# Shaping an antibody against an mRNA interferase

How does an antibody grip a surface where greasy and polar groups lie side by side? Our site on an mRNA interferase mixes aromatic rings and prolines with charged side chains and exposed backbone. Covering the nonpolar parts is generally favorable, but any polar group that loses its water needs a new partner.

Here is the target: MDYQWNIFWADLNPVKGSEQAGIRPVLVVSEEAVNQALPIVTVLCITSLKPGRKIYPIEVMLTPEDSHLPQSSIVMAHQVRSISKDRLTGKCGYIDNDVCKEKIKNVIRLYLDLL

And here is the starting antibody Fv: VH: QVQLVQSGAEVKKPGASVKVSCKAFGYTFTDYYIHWVRQAPGQGLEWVGWILVSSGKTNYAQKFQGRVTMTRDTSISTAYMELSRLRSDDTAVYYCARLEFDVEEEELRIYWGQGTMVTVSS VL: DIQMTQSPSSVSASVGDRVTIACRASQSDLVNINWYQQRPGKAPQLLIYAARYRQSGVPSRFSGSGSGTDFTLTINSLQPEDFATYYCQQLESGILTFGGGTKLEIK

A model of the two together, with the target as the first chain:
Amino acid sequence: MDYQWNIFWADLNPVKGSEQAGIRPVLVVSEEAVNQALPIVTVLCITSLKPGRKIYPIEVMLTPEDSHLPQSSIVMAHQVRSISKDRLTGKCGYIDNDVCKEKIKNVIRLYLDLL
Amino acid sequence: QVQLVQSGAEVKKPGASVKVSCKAFGYTFTDYYIHWVRQAPGQGLEWVGWILVSSGKTNYAQKFQGRVTMTRDTSISTAYMELSRLRSDDTAVYYCARLEFDVEEEELRIYWGQGTMVTVSS
Amino acid sequence: DIQMTQSPSSVSASVGDRVTIACRASQSDLVNINWYQQRPGKAPQLLIYAARYRQSGVPSRFSGSGSGTDFTLTINSLQPEDFATYYCQQLESGILTFGGGTKLEIK
């Protein structure tokens, strides 16, 4: 099973403070050979696009065509998290568009202060 | 509030076509897929396909490939499903449906149209 | 093609009984499974999503479990209003694949 660029339901509880919590979609961004070798993956949390929600420079808006999720959503680079594969409960979407993947990589680079 | 309103019941002869409409209210029509699901009398649920409203891209279940066409008119927030070369075993209630996740409420929601009975009889 | 095998196809049970319905997906790990209840003459209603999470307003006597490709819906202490047909449903890449259904008949 491939993890990278797939979106899974994940149970992110327990959390502390302003960390994203609850059962939510997460996008696996960690490199696939590493994903296959380790019991963890690194994800970005996805949230609902509600009316009036601003898209910050460290976020990417995902259309249903981008994500294969039921609706438009937002992936958030500042909600990057390494989690156990055991937190993943079911695949609910994926990203197969290289332009979209590159946008997401760029917001990760921006957030983490990388070249 | 989210609502899907479908066209009325249809009676058709074998070999004809039917076009069912699904008008959406209470949300941004272009942000979602619209699914079509049917149910023959006394039978289970059967996925017919989806349309991605923003692009018009479609995906049909293999069983319906070549006989179904899904379209939409974004100016009136309406999706359509047309099924051609009707047979008696196409007699069913046809539903349109829209899924939604609400991350803050931790809910996956599905909104169904009221259903459209299509009867195919000689 | 994705297939969902649901069993049993029907069950007769009494009020207060515990009923278990099984669903198996034909492929892949981490199947995203939902459970629906359909009462006669009504559209299906979502009960359980992501295999185990109850929708708002669903009584706690309904529970979902399972992982991989094997999933169950359990109804503890069956009530008269639970007379209905139940469907499992896989959501994969936007595709909705339904199990064959289980008709629950109250004795």

Every structure and binding effect we discuss is computed by a model, and none is measured. Residues are numbered sequentially along each chain. Each variant builds on the best design so far, which we call the baseline.

## 1. Light-chain Y49R/Y53L

We begin with two light-chain tyrosines: framework Tyr49 rests on target Trp9, and Tyr53 in CDR-L2 on target Ile23. With Y49R/Y53L, predicted binding comes out far weaker than for the baseline. No reliable pose emerges. Losing aromatic packing may be responsible, but we cannot separate the substitutions.

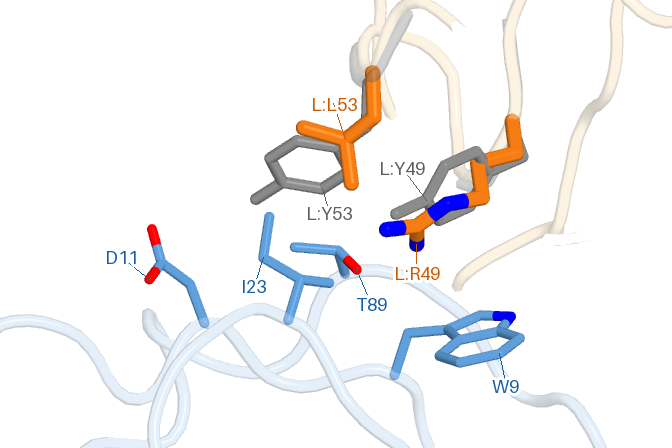
Light-chain Y49R/Y53L, with old side chains gray, new ones orange, and target Trp9, Asp11, Ile23 and Thr89 blue. Only one of the repeated predictions is pictured each time, with dashes for its possible hydrogen bonds; the description keeps to bonds found in a majority of the models.

## 2. Heavy-chain V103Y / light-chain N32T

Heavy-chain Val103 in CDR-H3 touches target Arg24 and Thr47, and its backbone hydrogen-bonds to Ser48. Light-chain Asn32 in CDR-L1 meets target Gly90. The sequence containing V103Y/N32T is predicted to bind more loosely. The threonine keeps its contact, while the tyrosine spreads over target Pro25 and Ile46 through Ser48, its backbone bond switching to Arg24. The ring may be too bulky here, though either substitution could be at fault.

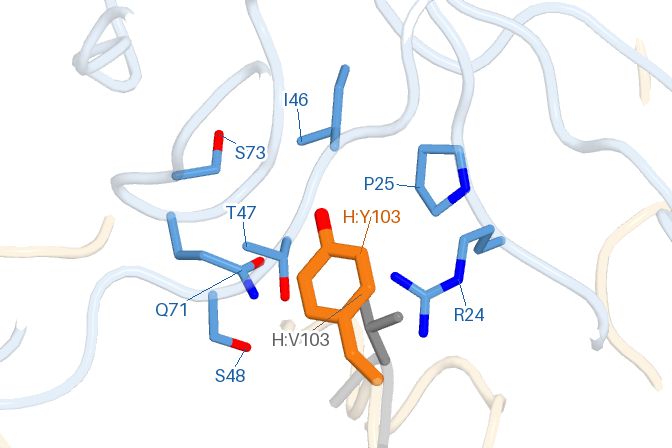
Heavy-chain V103Y beside target Arg24, Pro25, Ile46, Thr47 and Ser48.

## 3. Heavy-chain F101P

Heavy-chain Phe101 in CDR-H3 nestles among target Trp9, Pro25, Leu69, Pro70 and Gln71, its backbone bonding to Ser48 and Gln71. With F101P, the modelled association seems to deteriorate sharply, and the antibody cannot be placed with confidence. Proline removes the aromatic ring and the backbone NH while constraining the loop, so we have probably lost an anchor.

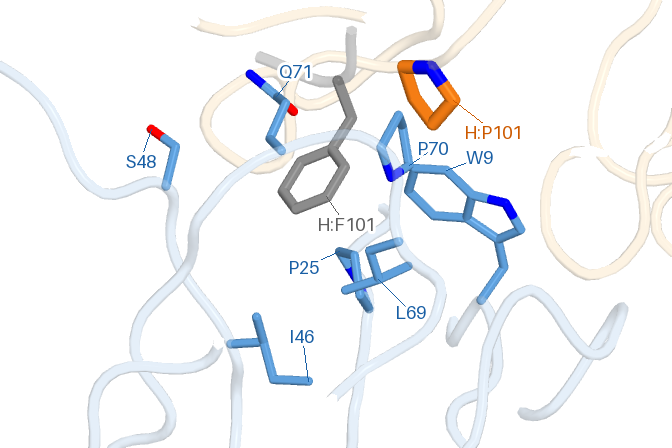
Heavy-chain F101P among target Trp9, Pro25, Leu69, Pro70 and Gln71.

## 4. Heavy-chain E100H

Next door, heavy-chain Glu100 only grazes target Pro70 and Gln71. Relative to the baseline, E100H is predicted to bind about the same. Histidine is equally aloof, which may explain the tolerance, although heavy-chain Glu104 gains a salt bridge to target Lys50. We keep the starting design.

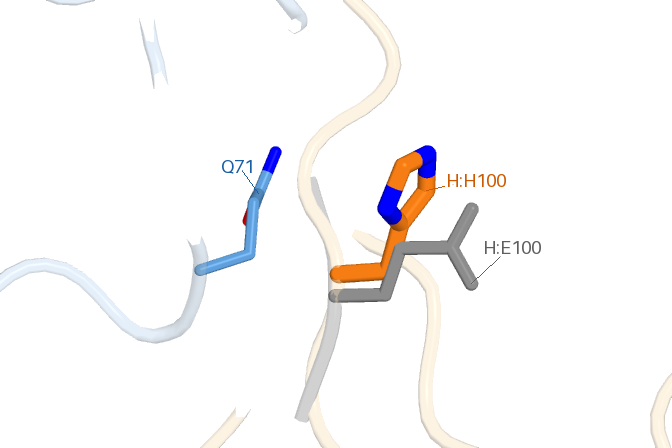
Heavy-chain E100H near target Gln71.

## 5. Heavy-chain L52V/D102G

Heavy-chain Leu52 in CDR-H2 lies against the target's helical Pro64 and Glu65, while Asp102 in CDR-H3 forms a salt bridge with target Lys50. The binder with L52V/D102G is expected to bind less avidly than the baseline. Valine scarcely reaches Pro64, the salt bridge disappears, and heavy-chain Val103 loses its hold on target Arg24 and its bond to Ser48. Either shortening could account for the decline.

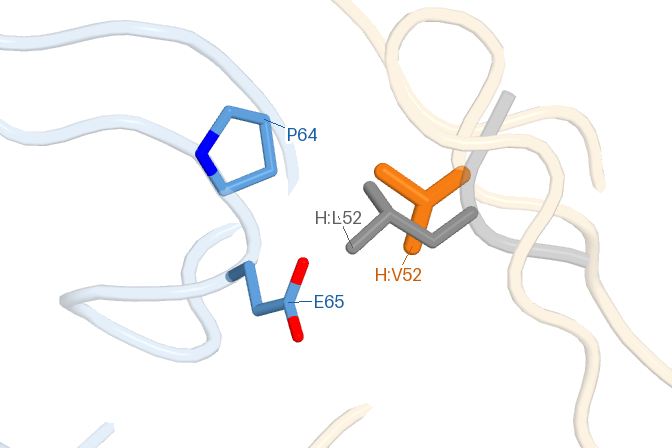
Heavy-chain L52V beside target Pro64 and Glu65.

## 6. Heavy-chain L99I / light-chain V31Q

Heavy-chain Leu99 in CDR-H3 leans on target Pro70, and light-chain Val31 in CDR-L1 skims target Thr89 and Gly90. If we introduce L99I/V31Q, the prediction is that binding weakens. Isoleucine still meets Pro70, and glutamine merely brushes target Thr89 through Lys91. These contacts do not explain the loss.

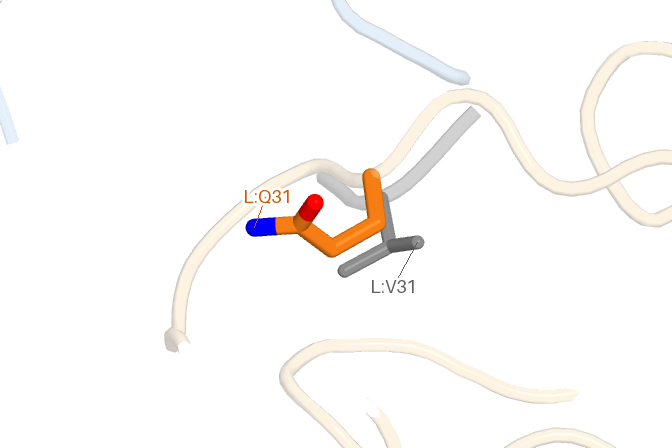
Light-chain V31Q, with no target residue near enough to draw.

## 7. Heavy-chain V103S

We return to heavy-chain Val103, a nonpolar side chain beside target Arg24, Thr47 and Ser48. With V103S, computed binding comes out stronger than for the baseline. Serine hydrogen-bonds to Thr47 and Ser48, and its backbone bonds to Arg24 and Ser48. Heavy-chain Phe101 also gains packing against target Thr47 and Ser48, and heavy-chain Leu108 against target Trp9. A small hydroxyl-bearing residue seems to suit this polar patch and may let the loop settle closer. V103S joins the baseline.

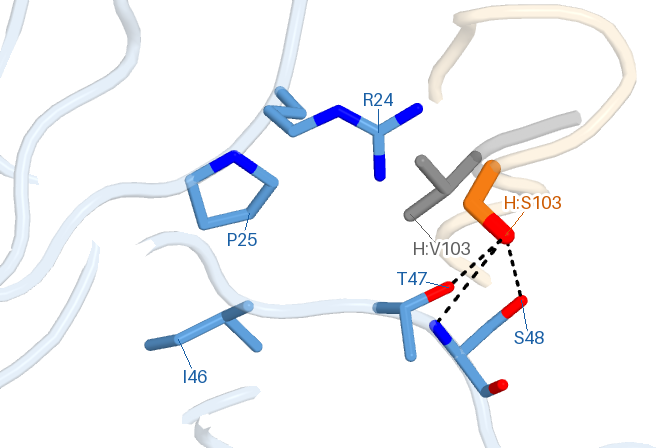
Heavy-chain V103S beside target Arg24, Thr47 and Ser48.

## 8. Light-chain L30I

Light-chain Leu30 in CDR-L1 sits against target Met1, Phe8 and Leu88, with a backbone-to-backbone hydrogen bond to Lys91. The sequence containing L30I binds with essentially unchanged predicted tightness. Isoleucine trades target Leu88 for Thr89 and Gly90 and keeps the rest, suggesting that either aliphatic shape serves. Leucine stays.

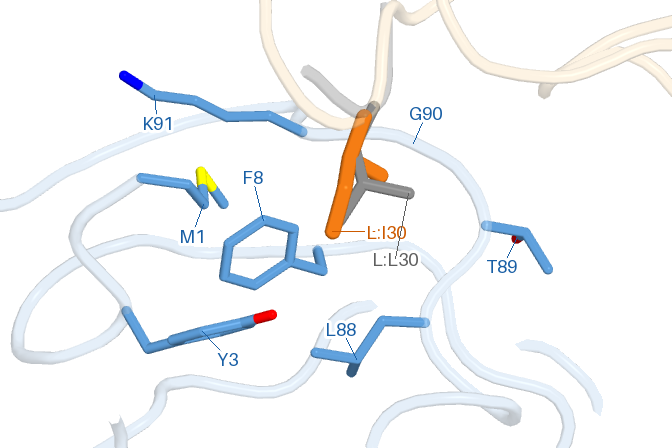
Light-chain L30I among target Met1, Phe8 and Leu88 through Lys91.

## 9. Light-chain D29A/L30H

Now light-chain Leu30 changes together with its neighbor Asp29, which also touches target Met1. With D29A/L30H, the computed association seems to deteriorate severely. We have no trustworthy pose to inspect. Polar histidine may fit poorly where leucine and isoleucine both serve, but losing the aspartate could matter too.

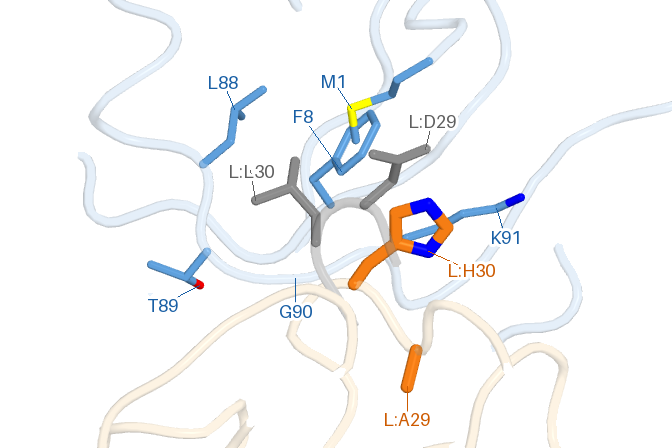
Light-chain D29A/L30H laid onto the earlier design's pose, near target Met1, Phe8, Leu88 and Lys91.

## 10. Light-chain Y53D

In the current baseline, light-chain Tyr53 covers target Ile23 and Thr89. Relative to that design, Y53D is predicted to bind far worse, and its placement is uncertain. Aspartate presumably gives up the ring's packing while bringing a negative charge near target Asp11.

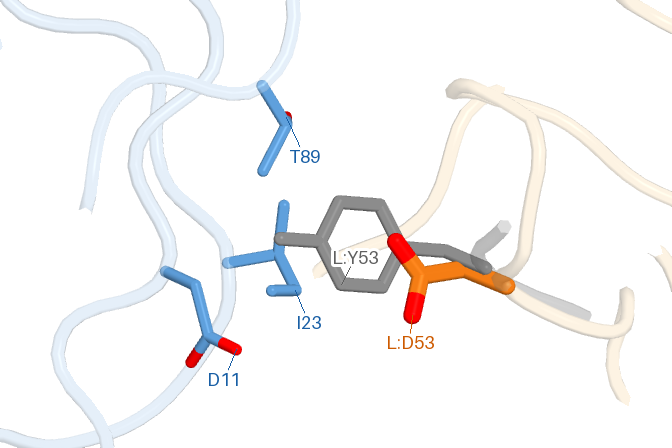
Light-chain Y53D near target Asp11, Ile23 and Thr89.

## 11. Heavy-chain L108F / light-chain Y53F

Heavy-chain Leu108 in CDR-H3 touches target Trp9, and light-chain Tyr53 still covers target Ile23 and Thr89. The binder with L108F/Y53F should, by prediction, bind more avidly than the baseline. Heavy-chain Phe108 stays on Trp9, light-chain Phe53 adds contact with target Asp11, and heavy-chain Phe101 picks up packing on target Pro70. Aromatic surface plausibly suits both spots, though neither substitution can claim the gain alone. We carry both forward.

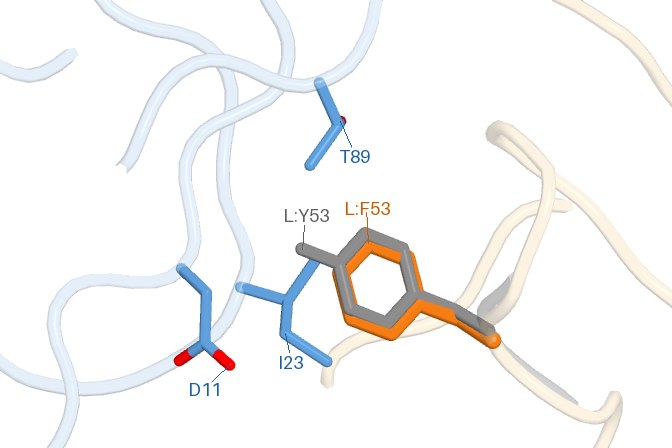
Light-chain Y53F near target Asp11, Ile23 and Thr89.

## 12. Light-chain A50H

Light-chain Ala50 in CDR-L2 tucks against target Trp9. If we introduce A50H, modelled binding weakens greatly. Histidine does hydrogen-bond to Trp9, and light-chain Arg52 gains a salt bridge to target Asp11. But heavy-chain Phe101 loses contact with target Ser73, and heavy-chain Ser103 and Glu106 lose hydrogen bonds to target Ser48 and Ile23, respectively. The larger residue probably disturbs the seating of CDR-H3, at a cost its new bond cannot repay.

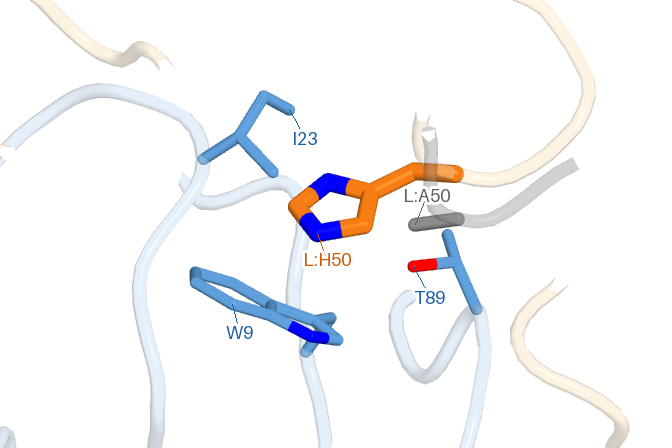
Light-chain A50H beside target Trp9, Ile23 and Thr89.

## 13. Light-chain G94M

Light-chain Gly94 in CDR-L3 has no consistent contact with the target. With G94M, predicted binding comes out stronger than for the baseline. Methionine reaches target Pro70, joining heavy-chain Tyr33 and Leu99 there. Some hydrogen bonds go, from heavy-chain Asp31 to target Ser72 and from heavy-chain Ser103 to the target's Thr47 and Ser48 side chains. The added nonpolar packing apparently outweighs them, and G94M enters the baseline.

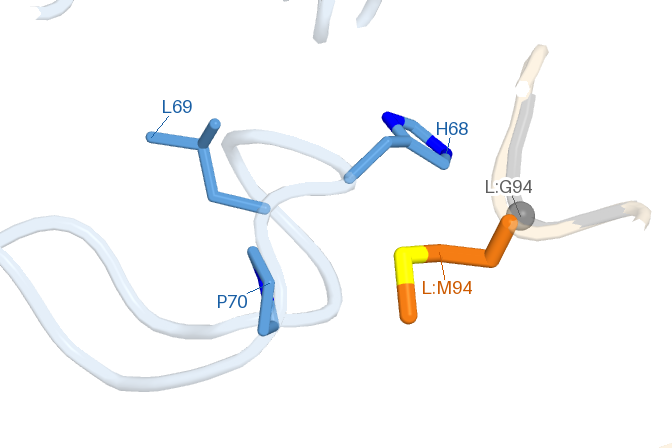
Light-chain G94M beside target His68, Leu69 and Pro70.

## 14. Light-chain S93G

The adjacent light-chain Ser93 now only brushes target Tyr94. The sequence containing S93G is predicted to bind about as tightly as the baseline. Glycine makes the same glancing contact, so the serine side chain likely contributes little. We leave the baseline as it is.

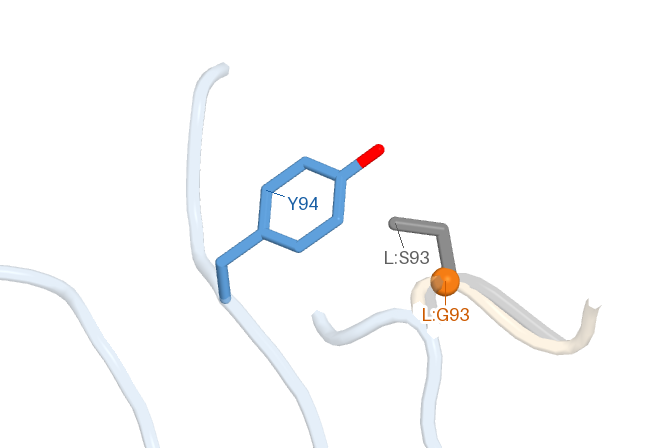
Light-chain S93G near target Tyr94.

## What this target asks of a binder

The best design combines heavy-chain V103S/L108F with light-chain Y53F/G94M. It is predicted to bind far better than the start, with a confidently modelled interface.

Its sequence is: VH: QVQLVQSGAEVKKPGASVKVSCKAFGYTFTDYYIHWVRQAPGQGLEWVGWILVSSGKTNYAQKFQGRVTMTRDTSISTAYMELSRLRSDDTAVYYCARLEFDSEEEEFRIYWGQGTMVTVSS VL: DIQMTQSPSSVSASVGDRVTIACRASQSDLVNINWYQQRPGKAPQLLIYAARFRQSGVPSRFSGSGSGTDFTLTINSLQPEDFATYYCQQLESMILTFGGGTKLEIK

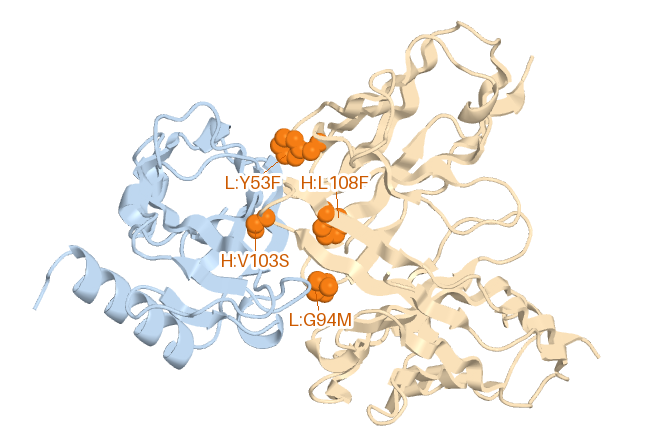
The final complex, with the target pale blue, the antibody pale orange, and side chains that differ from the start as orange spheres.

The predictions favor an aromatic anchor at heavy-chain 101, between target Trp9 and Pro70. Around Trp9 and Ile23 of the target, they favor rings at heavy-chain 108 and light-chain 49 and 53, though the first two are tested only in pairs, and a small residue at light-chain 50. Target Pro64 and Pro70 take nonpolar cover from heavy-chain Tyr33, Leu52 and Leu99 and light-chain Met94, while target Met1 and Phe8 accept leucine or isoleucine at light-chain 30.

On the polar side, they favor serine at heavy-chain 103, with the acids at heavy-chain 102 and 104 facing target Lys50. They argue against proline at the anchor, histidine's bulk at light-chain 50 and aspartate at light-chain 53. More tentatively, they also discourage enlarging heavy-chain 103, shortening heavy-chain 52 and 102, or making light-chain 30 polar.